This site on a Pseudomonas acetyltransferase posed a problem of mixed chemistry. A tryptophan, a proline and several valines offered nonpolar surface, but they lay among lysines, aspartates and exposed backbone. A binder had to cover the greasy parts without leaving the polar groups short of partners.

The target sequence was: MLKRVLEHVYCRFRLLKMSFCALRKKSLISPFARVSKGGAIFIGCRVTVKKGLLDAVTGVIDLRDGVWLNDGVELSAYGRITVGEGTTIQRNGTINGDVSIGKECLLAPNVFISSASHVHDRYPGLSIREQERRISRDDFYESYNKSIWIGDDVWIGANVVIMPGIKVGGHVVIGANSVVTRDIPVGAIVAGAPAKIIKFRFGFEDV

The starting design, a 75-residue minibinder, was: SDVEAELDGNIITIRVNSDSETKIALQNKRVPVEKDSDGIWVAVVDISDYGDYSNYAAEAKSEDGKFRMVLVDVD

Structure prediction before any mutation:
């Protein structure tokens, strides 16, 4: 009880300090946002963070210039989360793990982008939780945290899920309600669960 | 992996290990490809005139239809 209260107070002080420093950069962090006790959080110029969560307990969150995060957006870094210059993430977006998002991306509401998975295939006959108890944190991050890379100028539709380890080329459009299970080439328009290439944006073509 | 790319100065070198003839593009622009003495498909690209990107996407498509991609970070 006392420990939880002290951690809450500390996180509120961290938020206040970040908000004050952000004003010098013309950046605005909502007083209703939450930030982790630890980890590194970098906020660029002209960044807006609304009511959401920045949790860099074990890693780094790097919000480049002009980034805009709407209400309910939650970033949890197990490694590094980078959000490139001018990128917008709409309401209730979730970014977990080790994820790089490029410049000028448009992420619609409720996207789920996670590099992390669970230990399901290491010890035959054991439950997933039992398997996770048998491996170290370092082994987990090396084997079950596969980085996601998203290029510049990507439009991700509402309710899209991107699976661990996926690379999305720049200039891609991902239709709403899609599940991305394979890498997406530059300029492709994809949709579905699993997502399939429908066509290419004007000016782009299949290699 | 059977596709690799690295940046050195303004030069990205892309290497693709494939038994099939392979086309390579950087940022969706097709680039000249040569097969080296070890049978690796190699493209050497000067990115001086490319746009200011967070990363450069190297794409390879082989005659067998296999698609590969690697991203080169500009840090």
């Amino acid at each position: 009880m006392l420990k939880r209260v002290l951690e809450h107070v500390y996180c509120r002080f961290r938020l206040l300090k970040m908000s004050f420093c952000a004003l010098r950069k013309k950046s605005l962090i909502s007083p209703f946002a939450r930030v982790s006790k630890g980890g590194a959080i970098f906020i660029g110029c002209r960044v807006t963070v609304k009511k959401g969560l920045l949790d860099a307990v074990t890693g780094v969150i790097d919000l480049r210039d002009g980034v805009w995060l709407n209400d309910g957006v939650e970033l949890s870094a197990y490694g590094r989360i980078t959000v490139g210059e001018g990128t917008t993430i709409q309401r209730n977006g979730t970014i977990n793990g080790d994820v790089s998002i490029g410049k000028e991306c448009l992420l619609a509401p409720n996207v789920f982008i996670s590099s992390a998975s669970h230990v399901h295939d290491r010890y035959p006959g054991l439950s997933i939780r039992e398997q996770e108890r048998r491996i170290s944190r370092d082994d987990f991050y090396e084997s079950y945290n596969k980085s996601i890379w998203i290029g510049d100028d990507v439009w991700i539709g509402a309710n899209v899920v991107i699976m661990p380890g996926i690379k999305v080329g720049g200039h891609v459009v991902i239709g709403a309600n899609s599940v991305v299970t394979r890498d997406i080439p530059v300029g492709a328009i994809v949709a579905g669960a699993p997502a399939k290439i429908i066509k290419f944006r004007f000016g782009f073509e299949d290699v | 992996s059977d596709v690799e790319a690295e940046l050195d100065g303004n030069i990205i070198t892309i290497r693709v290990n494939s038994d099939s003839e392979t086309k390579i593009a950087l940022q969706n622009k097709r680039v000249p490809v040569e097969k080296d003495s070890d049978g690796i498909w190699v493209a050497v690209v000067d990115i001086s005139d490319y746009g200011d990107y967070s990363n450069y996407a190297a794409e390879a498509k082989s005659e067998d239809g296999k698609f590969r991609m690697v991203l080169v970070d500009v840090d």

Every structure and outcome here came from computational prediction, and none was measured at the bench.

At the start, binder strand 7 ran across target W149, K167 to G169 and P185. Strand 6 met target P185, V186, D206 and V207, and the loop before it reached K103 and D152. Each mutant carried swaps in the binder and was compared with the running best, initially this design.

E59Q with F67K rendered the binder no more or less sticky toward the target in the prediction. Binder Q59 still touched target V186 and V207, but lost the glutamate's contact with P185 and its hydrogen bond to the V186 backbone. K67 left P185 for a salt bridge with target D206, while binder K61 lost its own, so one lysine in effect replaced another. Neither swap was kept.

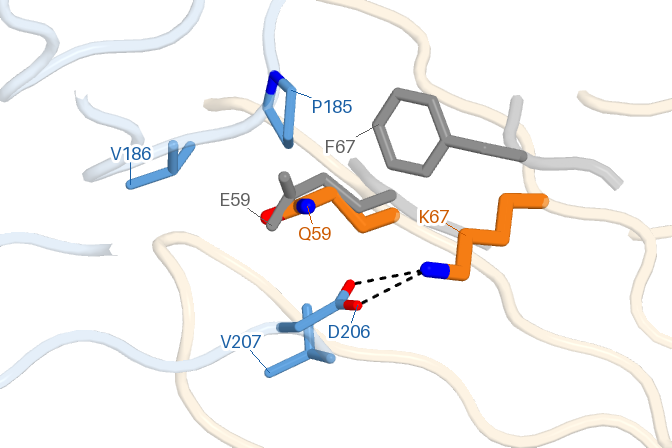
E59Q and F67K near target P185, V186, D206 and V207, with old side chains in gray, new ones in orange and target residues in blue. Throughout, dashed lines are the polar contacts of just the one model drawn; the text follows the consensus of the predictions, so the two can differ.

D52T with A57G likely made the binder looser than the running best. The backbone of binder D52 had hydrogen-bonded to target K103, which T52 only grazed. Position 57, in strand 6, hardly reached target V186 as either residue, though glycine may have made the strand floppier. Contacts from binder K61, M69 and L71 also thinned, and the pair was dropped.

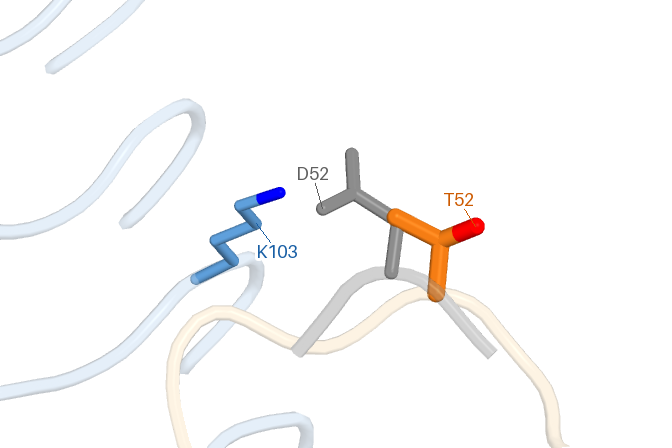
D52T beside target K103.

Predicted binding after S54D was weaker. In the binder loop, S54 had hydrogen-bonded to target D152 through both backbone and side chain. The aspartate gave up those bonds for a salt bridge with target K103, and binder D73 came off target W149. An acid was probably a poor neighbor for D152, even with a lysine nearby. Serine stayed.

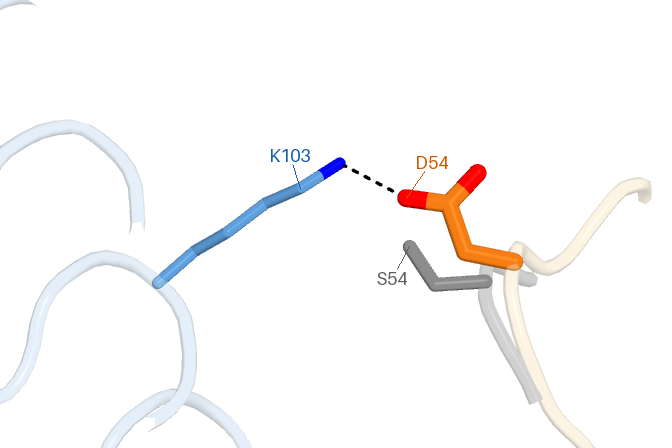
S54D and target K103, with the old binder laid onto the new pose.

Of the running best and the M69W mutant, the running best was by far the better predicted binder. M69, in binder strand 7, had rested against target K167, V168, G169 and I184. The mutant could not be placed reliably, so its contacts were unknown. A rigid indole may have been unable to fit where a flexible methionine did. The swap was discarded.

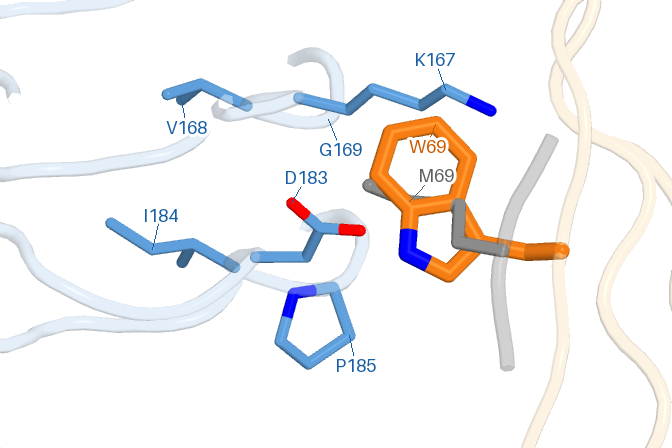
M69W with target K167 to G169 and D183 to P185.

N55R rendered the modelled binder stickier. The asparagine in strand 6 had only brushed target W149, I150 and G151. Arginine lay against S100, G102, W149 and G151, and hydrogen-bonded to the S100 side chain and the backbones of S100 and I150. Its length and its several hydrogen-bond donors plausibly suited this stretch of aromatic ring and exposed backbone. This mutant became the running best.

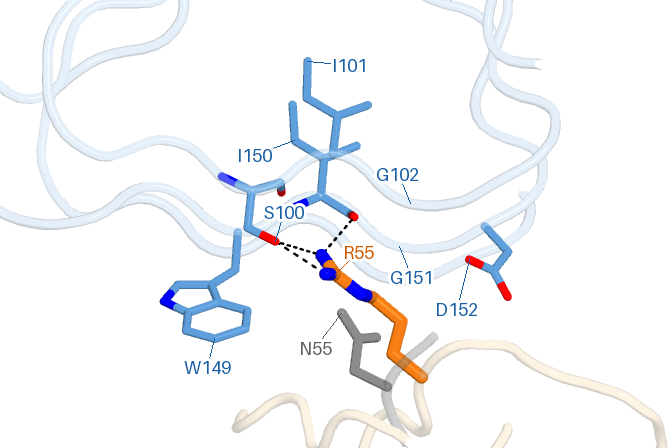
N55R with target S100 to G102 and W149 to D152.

K61Y with M69Q likely made the binder much looser, and the mutant had no dependable placement on the target. Tyrosine removed the charge that had paired binder K61 with target D206. Glutamine put a polar amide where methionine had covered target K167 to G169. Either change could have been responsible, and both were dropped.

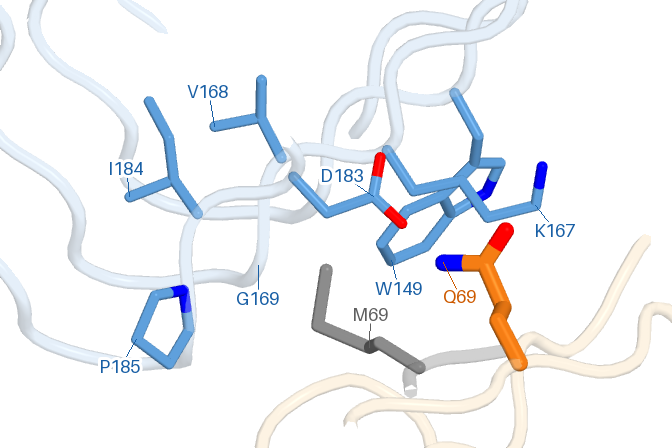
M69Q with target W149, K167 to G169 and D183 to P185.

Computed binding after A57M, F67K and L71M together was stronger. Where alanine had scarcely reached target V186, binder M57 spread over K167, G169, P185 and V186. K67 traded target P185 for a salt bridge with D206, and M71 stayed on W149 as leucine had. Binder E59 lost its hold on target V186. Filling the space at 57 looked the likeliest gain, but no swap was tested alone. All three were carried forward.

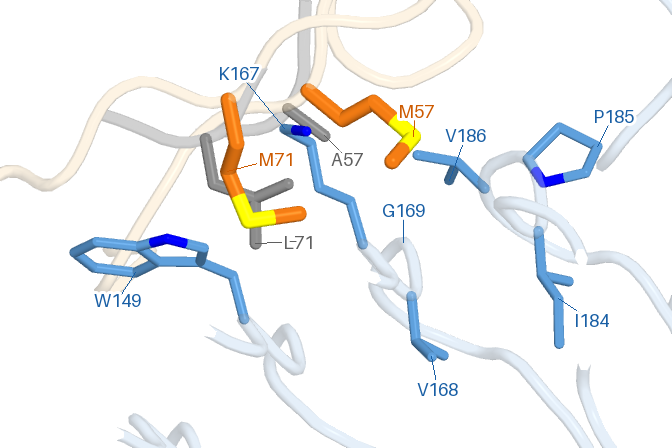
L71M and A57M with target W149, K167 to G169 and I184 to V186.

Between the running best and the D75E mutant, the prediction had no clear preference. The binder's C-terminal residue formed a salt bridge with target R64 as either acid. A mobile chain end could presumably absorb the extra methylene without changing the pairing. D75 was retained.

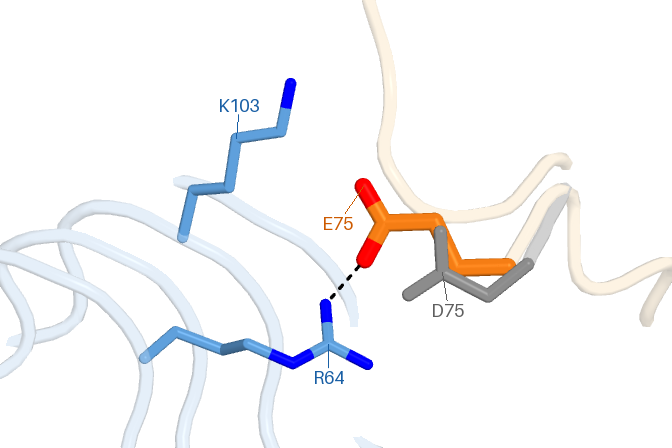
D75E near target R64 and K103.

E59A with M69A rendered the binder far less sticky in the model, with no trustworthy arrangement of the complex. Binder E59 had leaned on target P185 and V207, and M69 by then lay on D183 and P185. Trimming both to methyl groups probably stripped much of the cover from around the proline, though their shares could not be separated. The mutant was set aside.

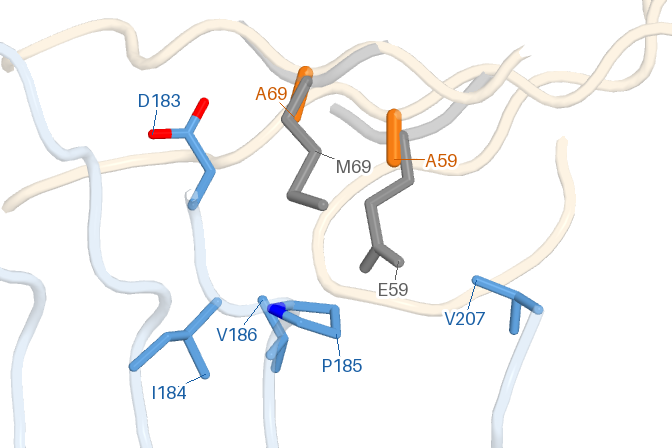
E59A and M69A with target D183 to V186 and V207, the mutant laid onto the earlier design's pose.

S54A with D73A likely made the binder tighter. Binder A54 lost the serine's side-chain hydrogen bond to target D152, but kept the backbone one and now touched K103. A73 met target W149 as the aspartate had, without bringing a charge to the ring. Binder R55 gained a backbone hydrogen bond to target D152 while losing its bond to I150, and M57 reached V168. The small side chains may have let the binder settle differently. This became the running best.

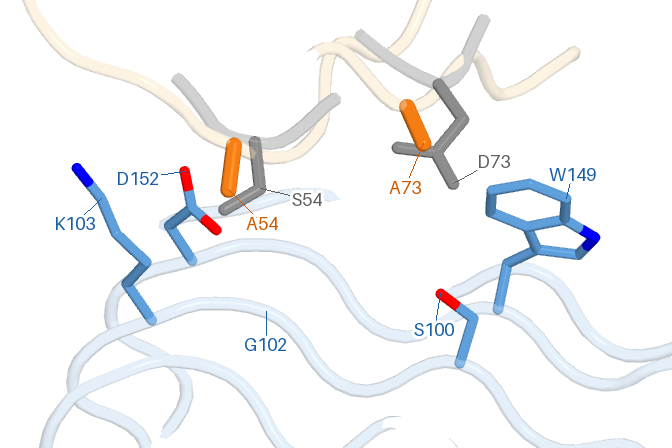
S54A and D73A with target S100, G102, K103, W149 and D152.

Binding after M57L was predicted to be weaker. Leucine held on to target G169, P185 and V186 but no longer reached K167 or V168, and binder M71 also slipped off K167. Since both residues are nonpolar, the difference probably lay in shape, with the longer, unbranched methionine spanning more of the patch. M57 stayed.

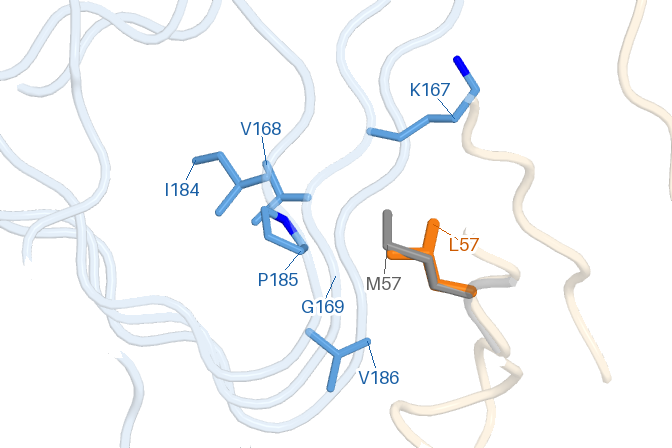
M57L with target K167 to G169 and I184 to V186.

Set against the mutant carrying A54E and M69W, the running best was much the better binder by prediction. Binder E54 kept the alanine's contacts and added a hydrogen bond to the target E85 backbone, but its charge sat close to the acids E85 and D152. W69 touched target D183 and lost P185. Tryptophan there had already fared very badly alone, so charge repulsion need not have been the main cause. Neither swap was adopted.

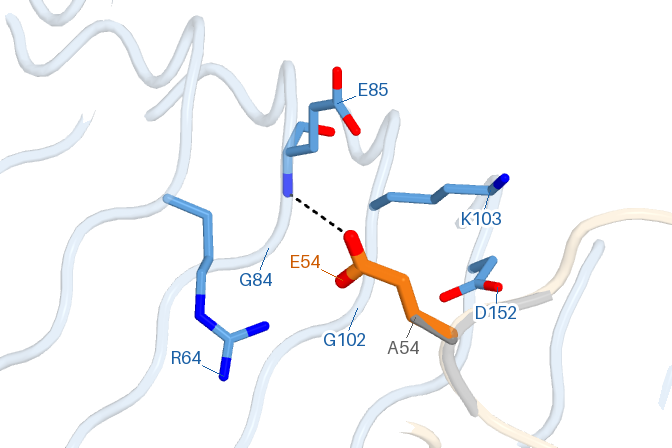
A54E with target R64, G84, E85, G102, K103 and D152.

Y53G left the binder about as sticky as before in the model. The loop tyrosine had rested on target D152, whereas glycine only skimmed K103 and D152. Binder R55 picked up target G102 but also came near the like charge of R64. The ring apparently contributed little, and the running best kept Y53.

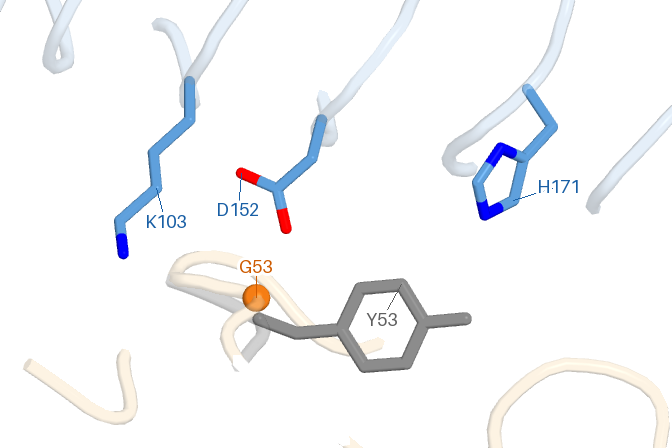
Y53G near target K103, D152 and H171.

R55Q likely made the binder looser. Glutamine preserved the hydrogen bond to target S100 and the contact with W149, and added a bond to the I150 backbone. It lost the arginine's contact with G151 and the backbone hydrogen bond to D152. A shorter, neutral side chain seemed only a partial substitute, so R55 remained.

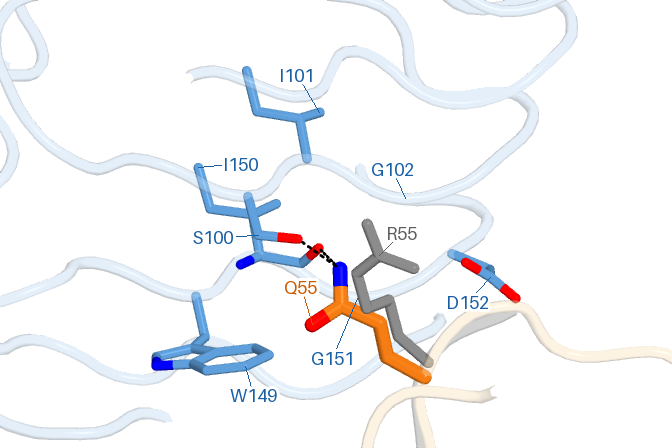
R55Q with target S100 to G102 and W149 to D152.

Modelled binding after A73D, which restored the starting residue, was weaker. Position 73 touched target W149 either way, but binder R55 shifted toward target S100, losing W149 and its backbone bond to D152, and M57 lost V168. A carboxylate may have been costly beside the indole, or may have drawn the arginine aside. This single swap showed that A73 mattered to the prediction in its own right, and alanine was kept.

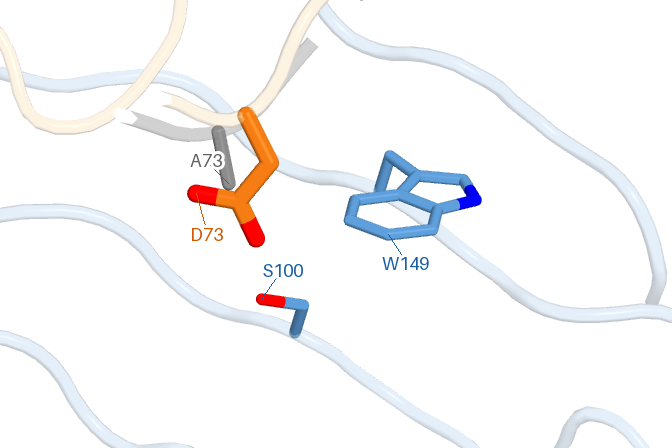
A73D with target S100 and W149.

Of the running best and the mutant with N28W and R55Y, the predicted advantage went to the running best by a wide margin. Binder loop residue N28 had touched target V186 and F204 and hydrogen-bonded to the E205 backbone, while R55 had engaged S100, W149, G151 and D152. Bulky rings may have disrupted either site, but the mutant's position was too uncertain to tell. Both swaps were dropped.

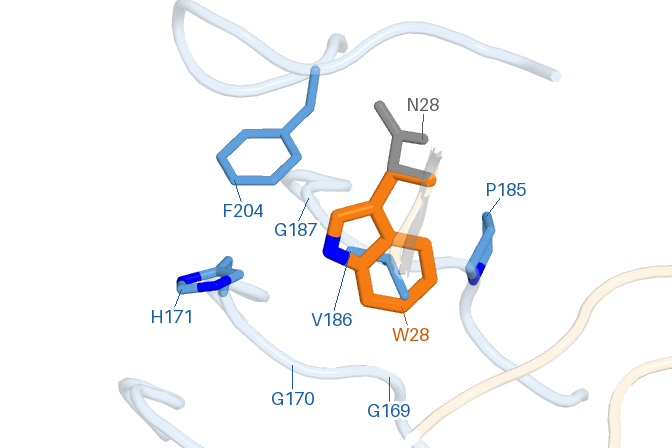
N28W with target G169 to H171, P185 to G187 and F204, the mutant laid onto the earlier design's pose.

A54F with K67R rendered the binder far less sticky in the prediction. Binder R67 kept the salt bridge to target D206. F54 still touched target K103 but lost the backbone hydrogen bond to D152. Its neighbors suffered too: binder D52 lost a salt bridge to K103, and R55 lost G151 and its backbone bond to D152. This suggested that the ring had displaced the loop, although K67R could not be cleared. The running best stood.

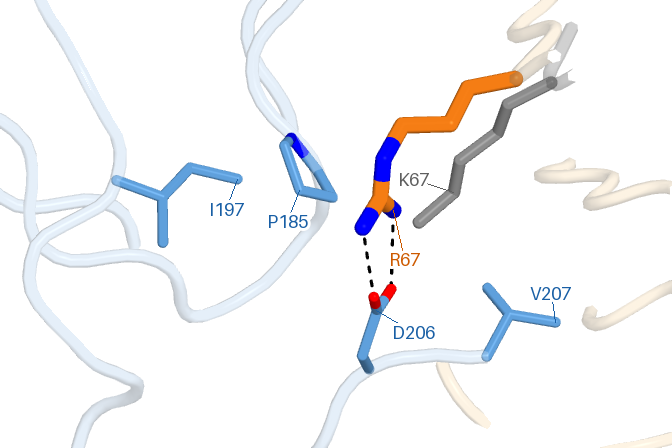
K67R with target P185, I197, D206 and V207.

The best design overall carried S54A, N55R, A57M, F67K, L71M and D73A. It was predicted to bind far better than the start, with a confidently modelled interface.

Its sequence was: SDVEAELDGNIITIRVNSDSETKIALQNKRVPVEKDSDGIWVAVVDISDYGDYARYMAEAKSEDGKKRMVMVAVD

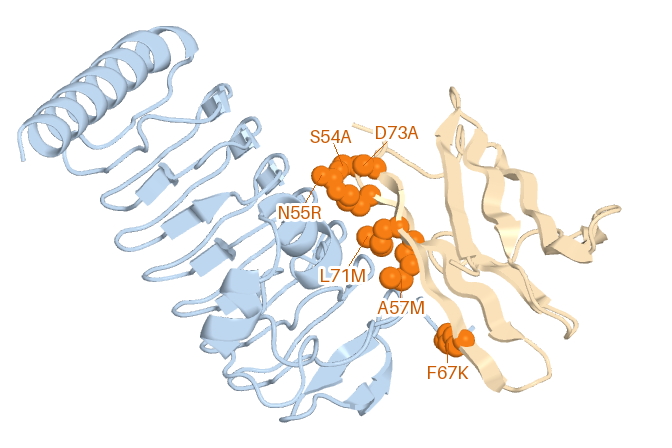
The whole final complex, with the target in pale blue, the binder in pale orange and side chains that differ from the start as orange spheres.

The predictions favored long, flexible, nonpolar side chains over the target patch spanning K167 to G169 and D183 to V186. Methionine beat leucine at binder position 57, and every mutant that replaced M69 fell far behind, though only tryptophan was tested alone there. Around target W149, they favored arginine at 55, reaching S100 and G151, and alanine over aspartate at 73, with M71 alongside. At 54 they favored a small, neutral residue whose backbone could bond to target D152.

The best design also kept binder N28 and E59 hydrogen-bonded to target backbone, K67 paired with target D206 and D75 paired with target R64, although their separate contributions were not established. The ring at 53 and the length of the acid at 75 made little predicted difference. The things to avoid, by these predictions, were acids at 54 and 73, tryptophan at 69 and trimming 59 and 69 together. On the less certain evidence of paired swaps, the same went for large aromatics at 28, 54, 55 and 61.